Nanobody substitutions against tetratricopeptide repeat protein 32

The starting design is a 118-residue nanobody (VHH) with no reliably predicted position on its target, tetratricopeptide repeat protein 32 from Ostreidae. Nothing here is assayed: all structures and effects on binding are model predictions.

Target sequence: MNLFIILGNRERSEKLALAFNNRGFLKYKAVDFDGAITDYTESLKLNTSSCITYYNRGTVLYRLSKFDDAIMDMKKALSLDPSFEPAQTGLRCAQQDRENKLKRGW

Starting nanobody: QVQLVESGGGLVRPGGSLRLSCAASGSTDSIFFMGWYRQAPGKQRELVARIFSNGSTNYADSVKGRFTISRDNAKNAVYLQMNSLKPEDTAVYYCNAELFGSIGEQYWGQGTQVTVSS

Backbone model:
């Protein structure tokens, strides 16, 4: 009883997390960045181990020039999958752009 | 793959105007934004202006009020209207595009020279 119920609930949570992630990406493509972040954050409440969803939220934060927050999400994605090349690139880009902003004097 | 071709550069006196054009070809449905960067001799390449797929824009502080970016979706083209030009606007101007895919996957034109000189 308990094992089947637990597994069923986890599968429902993972499917709902996927739905939030996918809707967040549609909002990102429509340049609704705040809506995308909201949906990605809801997705991560339901699945705290999604490398792709951390990367997706980091991407939106990067587009908003929130480089410190973007770096945090890219690092979390890499902690979950160190070989995930999109997050490796996203981390380098966010770090470089943050450095360039500092050189310009803020 | 996206190819970008710039035009409209040249020599102009201070206070004058130029209009840069950039035509995009290839996989243009995937373009998230297009824009212009510039690089003066001995300086780092810097963002001038960009326009997103929904029409929103960003400008460098140094060009606000003088430059306007616009796009023609039917022609897959973007334009940079440059008014009240100053000698410090002298640079090679590069058209740039970034796709929806991975961060940092950028496409660049070959550049067009803008010279503002008396």
């Amino acid at each position: 009883m308990n094992l089947f119920i637990i597994l069923g609930n986890r599968e429902r949570s993972e499917k709902l997390a996927l739905a939030f992630n996918n809707r967040g990406f549609l909002k990102y493509k429509a340049v609704d960045f705040d809506g995308a972040i909201t949906d990605y954050t809801e997705s991560l409440k339901l699945n705290t181990s999604s490398c792709i969803t951390y990367y997706n939220r980091g991407t939106v934060l990067y587009r908003l020039s929130k480089f410190d927050d973007a770096i945090m999400d890219m690092k979390k994605a890499l902690s979950l999958d160190p070989s995930f090349e999109p997050a490796q690139t996203g981390l380098r880009c966010a770090q470089q752009d943050r450095e360039n902003k500092l050189k310009r004097g803020w | 793959q996206v190819q970008l071709v710039e035009s409209g550069g040249g020599l102009v006196r201070p206070g004058g105007s130029l209009r840069l054009s950039c035509a995009a070809s290839g996989s243009t449905d995937s373009i998230f934004f297009m824009g212009w960067y510039r690089q003066a001799p001995g300086k780092q390449r810097e963002l001038v202006a960009r326009i997103f797929s929904n029409g929103s824009t960003n400008y460098a502080d140094s060009v606000k009020g003088r430059f306007t970016i616009s796009r023609d979706n039917a022609k897959n083209a973007v334009y940079l209207q440059m008014n009240s030009l100053k000698p410090e606007d002298t640079a090679v101007y590069y058209c740039n595009a970034e796709l929806f895919g991975s961060i940092g996957e950028q496409y660049w034109g070959q550049g067009t020279q803008v010279t503002v000189s008396s």

Numbering runs sequentially along each chain, without an antibody scheme. Each candidate is built on the current lead, initially the starting design.

Candidate 1. Under F32W in CDR1 and N54M in CDR2, the interface is predicted to become weaker. Both substitutions add hydrophobic bulk, but the binder's placement remains uncertain, so no contact explains the decline.

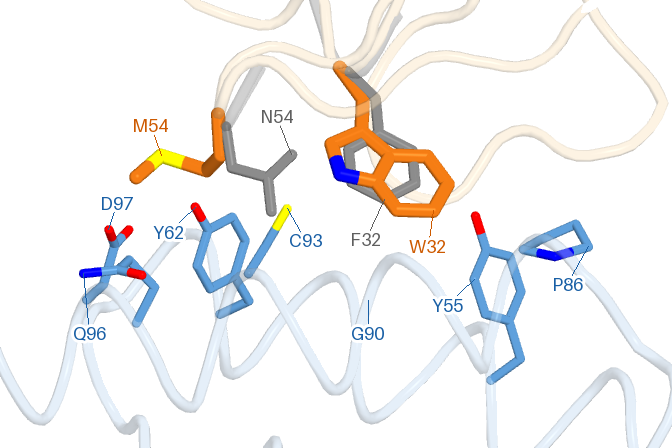
F32W and N54M near target Y55, Y62 and P86, with the old binder overlaid on the new pose (old side chains gray, new orange, target residues blue). Dashes in these pictures mark polar contacts in a single prediction; a bond that most other predictions lack is treated as absent in the text.

Candidate 2. E98D in CDR3 is evaluated for its effect on binding, and the computed call is neutral. The side chain shortens and keeps its charge. The pose is still unresolved, and the substitution is not kept.

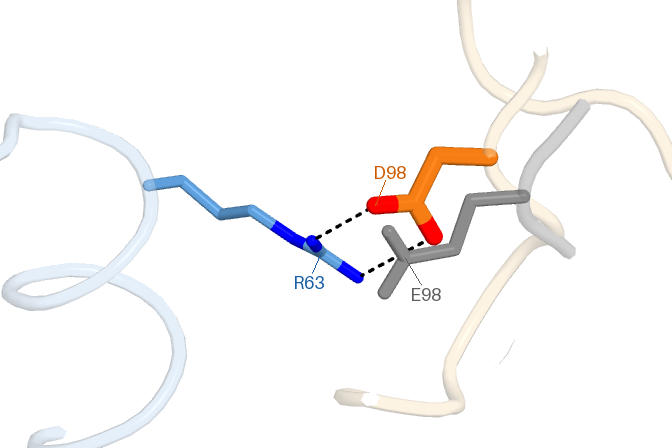
E98D beside target R63.

Candidate 3. If E98R, L99R and F100G are made, binding is expected to be poorer. CDR3 gains positive charge and loses two hydrophobic side chains, without settling anywhere definite on the target.

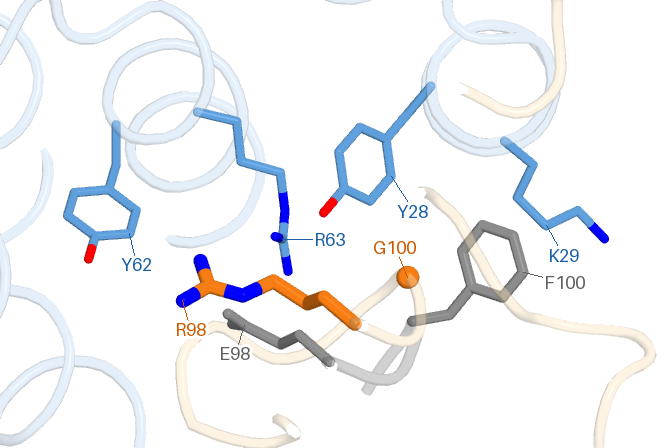
E98R and F100G with target Y28, K29, Y62 and R63.

Candidate 4. Under R50E, E98Y and F100W, the modelled interface weakens. A charge reverses in CDR2 and CDR3 becomes more aromatic, but there are no dependable contacts to interpret.

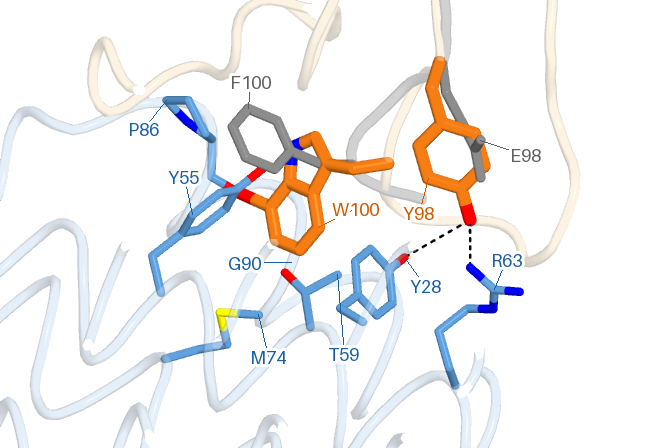
F100W and E98Y near target Y28, Y55 and R63, with the old binder overlaid on the new pose.

Candidate 5. For F33W, N54M and S102Y, the predicted effect on binding is unfavorable. Adding bulk to all three loops leaves the binding site undetermined.

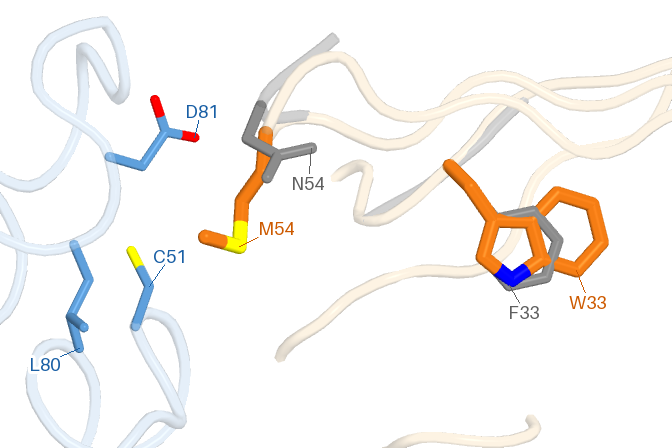
N54M and F33W near target C51, L80 and D81, with the old binder overlaid on the new pose.

Candidate 6. With S102F and I103R, binding is expected to be poorer. A ring and a positive charge now sit side by side in CDR3, again without a trustworthy pose.

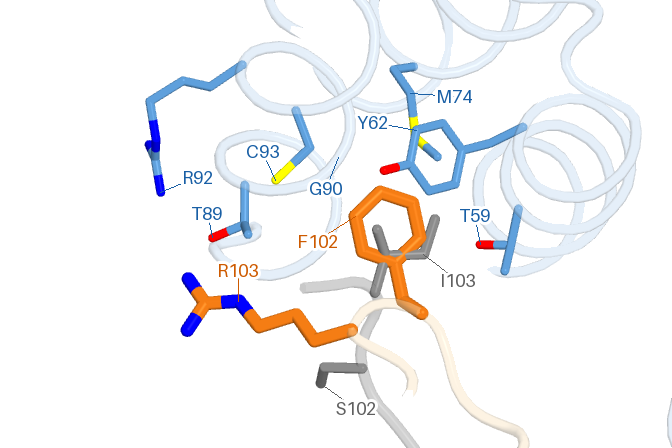
I103R and S102F with target T59, Y62 and C93.

Candidate 7. Under F100W and I103T, the interface is predicted to weaken. CDR3 receives a larger ring and a smaller, polar side chain, but placement stays unclear. The starting design is still the current lead.

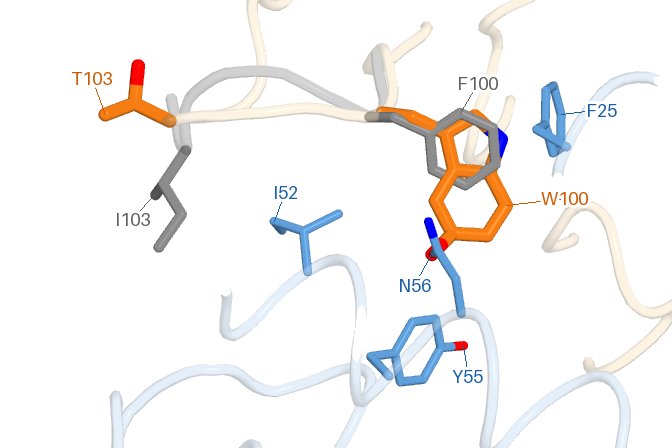
I103T and F100W near target F25, I52 and Y55, with the old binder overlaid on the new pose.

Candidate 8. F100Y and G101R are evaluated together, and the computed call on binding is favorable. A defined pose appears. In CDR3, Y100 lies against target K29 and makes a backbone hydrogen bond to target Y28, while R101 rests on target F25 and makes a backbone hydrogen bond to target Y55. Replacing a flexible glycine may help order the loop, though neither substitution is tested alone. This becomes the current lead.

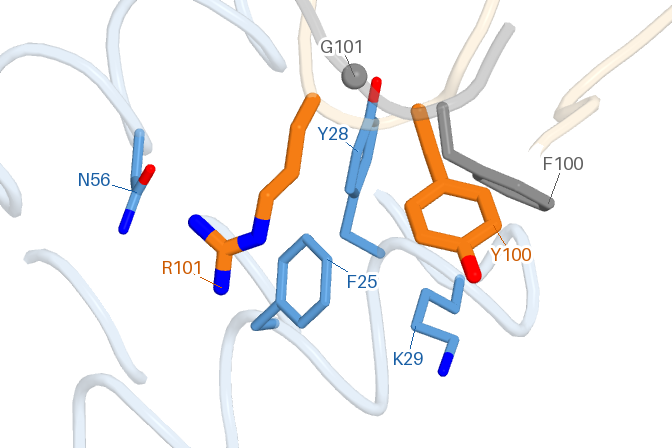
F100Y and G101R with target F25, Y28, K29 and N56.

Candidate 9. If F32L, Y59I and S102M are made, binding is expected to be far better. Binder F32 touches target Y28, K29, V31 and F33; the smaller L32 keeps Y28 and F33 and reaches R63. Two previously unengaged positions join in: I59 makes a backbone hydrogen bond to target W106, and M102 meets target P86. The pose shifts, bringing binder L47 onto target W106 and binder F52 onto target F33, while binder R50 hydrogen-bonds to the backbone of target R63. Binder N54 and R101 give up their hydrogen bonds to target A30 and Y55. The gain plausibly comes from this wider footprint, which takes in the target's C-terminal tail. All three substitutions carry forward.

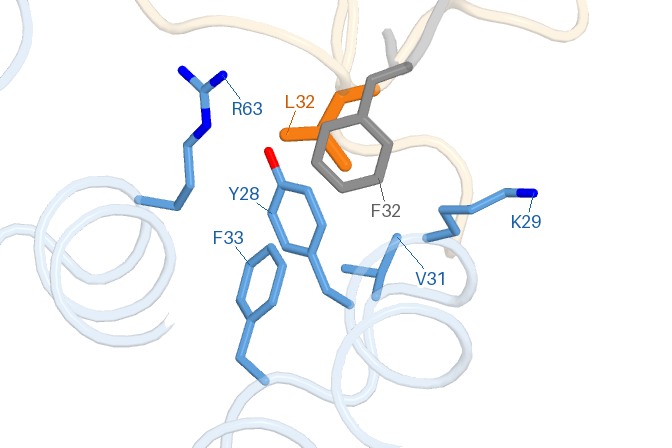
F32L with target Y28, K29, V31, F33 and R63.

Candidate 10. Under L32Y, F52Y and L99V, the predicted interface becomes far weaker. In the current lead, L32 and F52 cover the target's Y28, V31 and F33 patch, and L99 makes a backbone hydrogen bond to target R63. The candidate can no longer be placed reliably. Hydroxyls may be costly to bury on that patch, or the branched valine may disturb the CDR3 backbone.

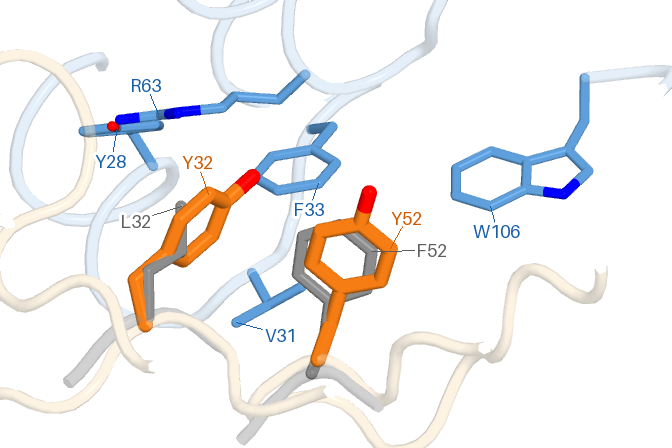
L32Y and F52Y overlaid on the earlier design's pose, near target Y28, V31, F33 and R63.

Candidate 11. For L32I, F52L and N58S, the computed call on binding is strongly unfavorable. I32 loses target Y28 and R63, and L52 loses target V31, leaving both on target F33 alone. S58 still touches target W106. Since positions 32 and 52 stay hydrophobic, the result suggests that shape and reach matter too.

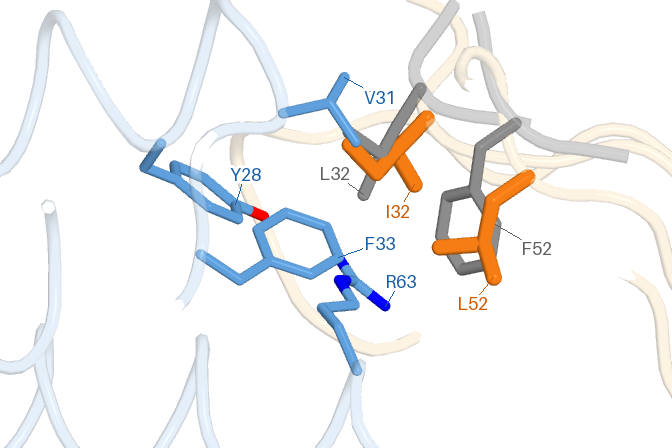
L32I and F52L with target Y28, V31, F33 and R63.

Candidate 12. With R50L, E98D and I103K, binding is expected to be far poorer. D98 preserves the salt bridge to target R63, but L50 loses the arginine's hold on target R63 and W106. Whereas I103 nestles against target T59, Y62 and C93, K103 only grazes target T89, perhaps because its charge suits that largely nonpolar site poorly. The pose shifts: binder M102 moves onto target T59, Y62 and G90, and binder L47, I59 and D61 lose contacts with the target's tail.

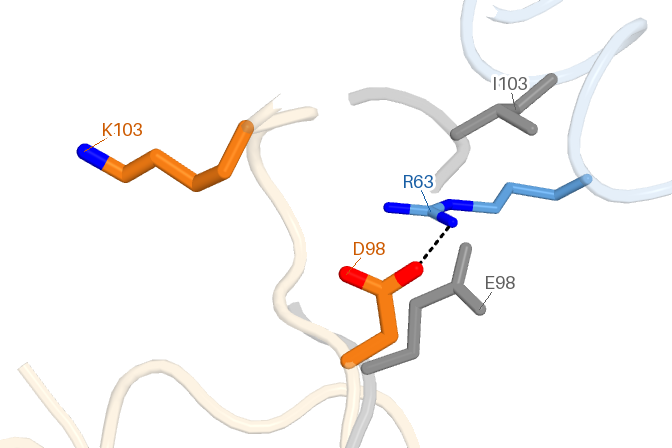
I103K and E98D with target R63, the old binder overlaid on the new pose.

Candidate 13. Under N58R, the modelled interface becomes weaker. N58 in CDR2 lies against target W106, whereas R58 finds no lasting partner. Binder L47 and R50 also lose W106, and R50 loses its hydrogen bond to target R63. Serine retains the contact in candidate 11, so arginine's length or charge may be what unsettles this cluster.

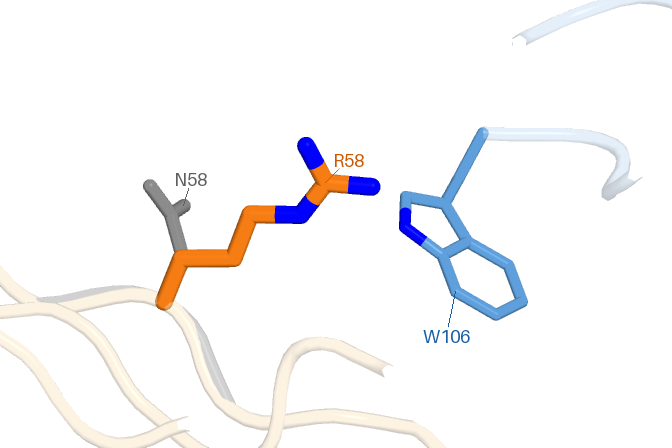
N58R with target W106, the old binder overlaid on the new pose.

Candidate 14. L32F and Y100F are evaluated, and the predicted effect on binding is strongly unfavorable. F32 keeps the leucine's partners, while F100, lacking the hydroxyl, holds target Y28 and K29 but loses F25. Binder R101 returns to target F25 and Y55, as binder L47 and R50 release target W106 and R50 loses its bond to target R63. This partly undoes the contact changes of candidate 9, although either substitution could be responsible.

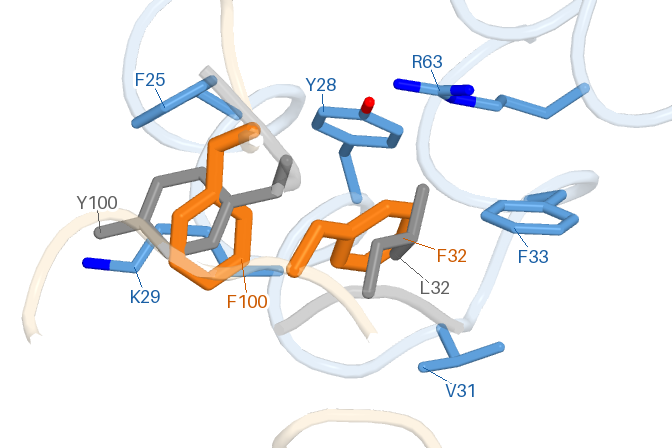
Y100F and L32F with target F25, Y28, K29, F33 and R63.

Candidate 15. If N96M is made, binding is expected to be better. Neither residue at this position, at the base of CDR3, touches the target consistently, so direct contacts do not explain the gain. Methionine might support the loop from within the nanobody. This becomes the current lead.

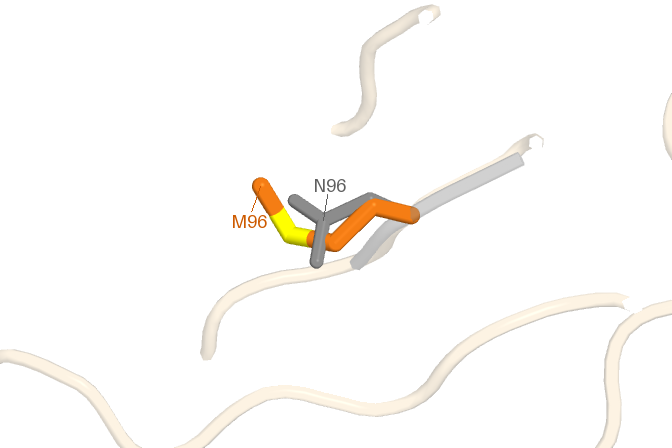
N96M, with no target residue near enough to draw.

Candidate 16. Under R50K and I59M, the interface is predicted to weaken. K50 keeps the charge but loses target W106 and the hydrogen bond to the backbone of target R63. M59 loses its backbone bond to W106, and binder L47 and D61 let go of target R104. Arginine's flat guanidinium group may offer packing and bonding that lysine cannot, though I59M could share the blame.

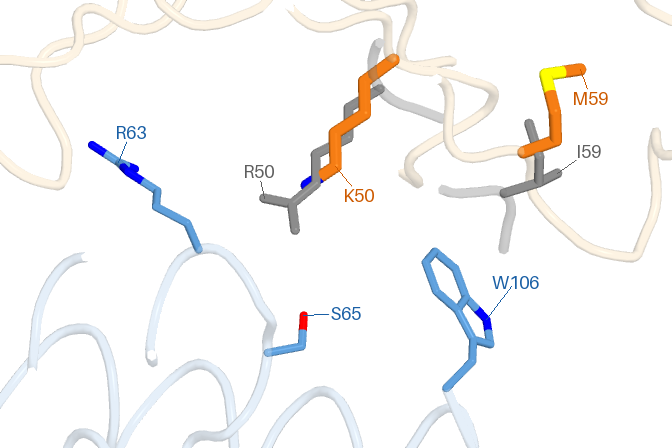
R50K and I59M with target R63, S65 and W106.

Candidate 17. For R50K and I103K, the computed call on binding is strongly unfavorable. K50 again disengages, and K103 leaves target T59, Y62 and C93 to brush T89. In the shifted pose, binder M102 moves onto target T59, Y62 and G90, while binder L47 and N58 leave the target's tail. The resemblance to candidate 12 implicates lysine at 103, but both candidates also replace R50.

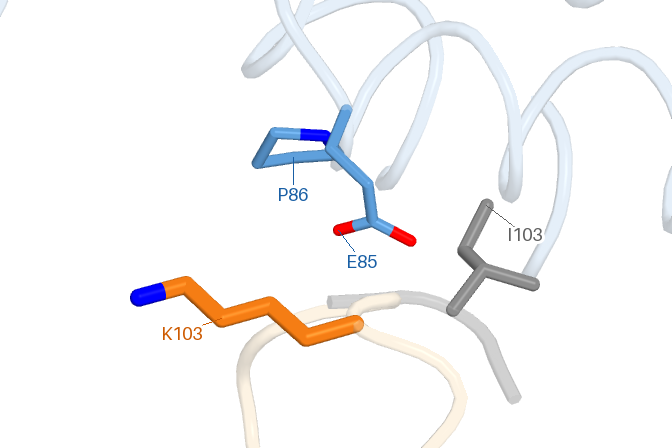
I103K near target E85 and P86, with the old binder overlaid on the new pose.

Candidate 18. With F52D, binding is expected to be far poorer. The CDR2 ring that covers target V31 and F33 gives way to a short carboxylate, and no dependable pose remains. This single substitution suggests that nonpolar cover here is central to the interface.

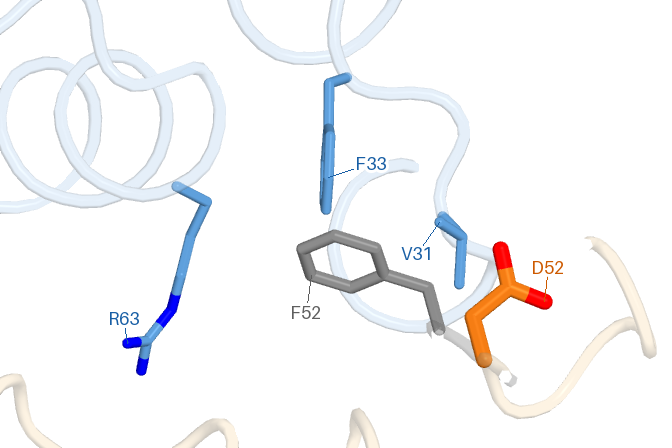
F52D with target V31, F33 and R63.

The best design overall is candidate 15, carrying F32L, Y59I, N96M, F100Y, G101R and S102M. Its interface is confidently modelled, and its predicted binding is far better than that of the start.

Final nanobody: QVQLVESGGGLVRPGGSLRLSCAASGSTDSILFMGWYRQAPGKQRELVARIFSNGSTNIADSVKGRFTISRDNAKNAVYLQMNSLKPEDTAVYYCMAELYRMIGEQYWGQGTQVTVSS

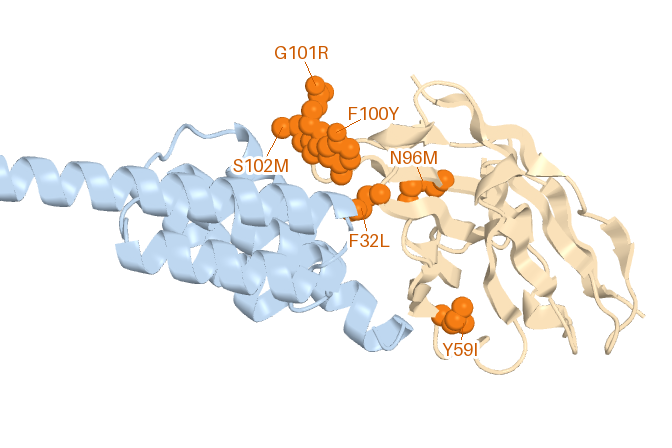
The final complex, with the target pale blue, the binder pale orange and side chains that differ from the start as orange spheres.

The predictions favor a binder that covers the target's helical face and holds its tail as well. On the target's Y28, V31 and F33 patch, they favor closely fitted nonpolar side chains: leucine at binder position 32 and phenylalanine at 52. In CDR3, they favor tyrosine at 100 against target F25, Y28 and K29, methionine at 102 on target P86, and isoleucine at 103 against target T59, Y62 and C93. Methionine at 96 appears to help indirectly.

Target R63 takes a salt bridge from an acid at binder position 98 and hydrogen bonds from binder L99 and R50. That arginine also joins binder L47, a compact N58 and the backbone bond of I59 around target W106, while binder D61 pairs with the backbone of target R104.

The clearest things to avoid are aspartate at 52 and arginine at 58. On the evidence of combined substitutions, the predictions also disfavor lysine at 103, replacing R50 even with lysine, and seemingly conservative swaps at 32, 52 and 100.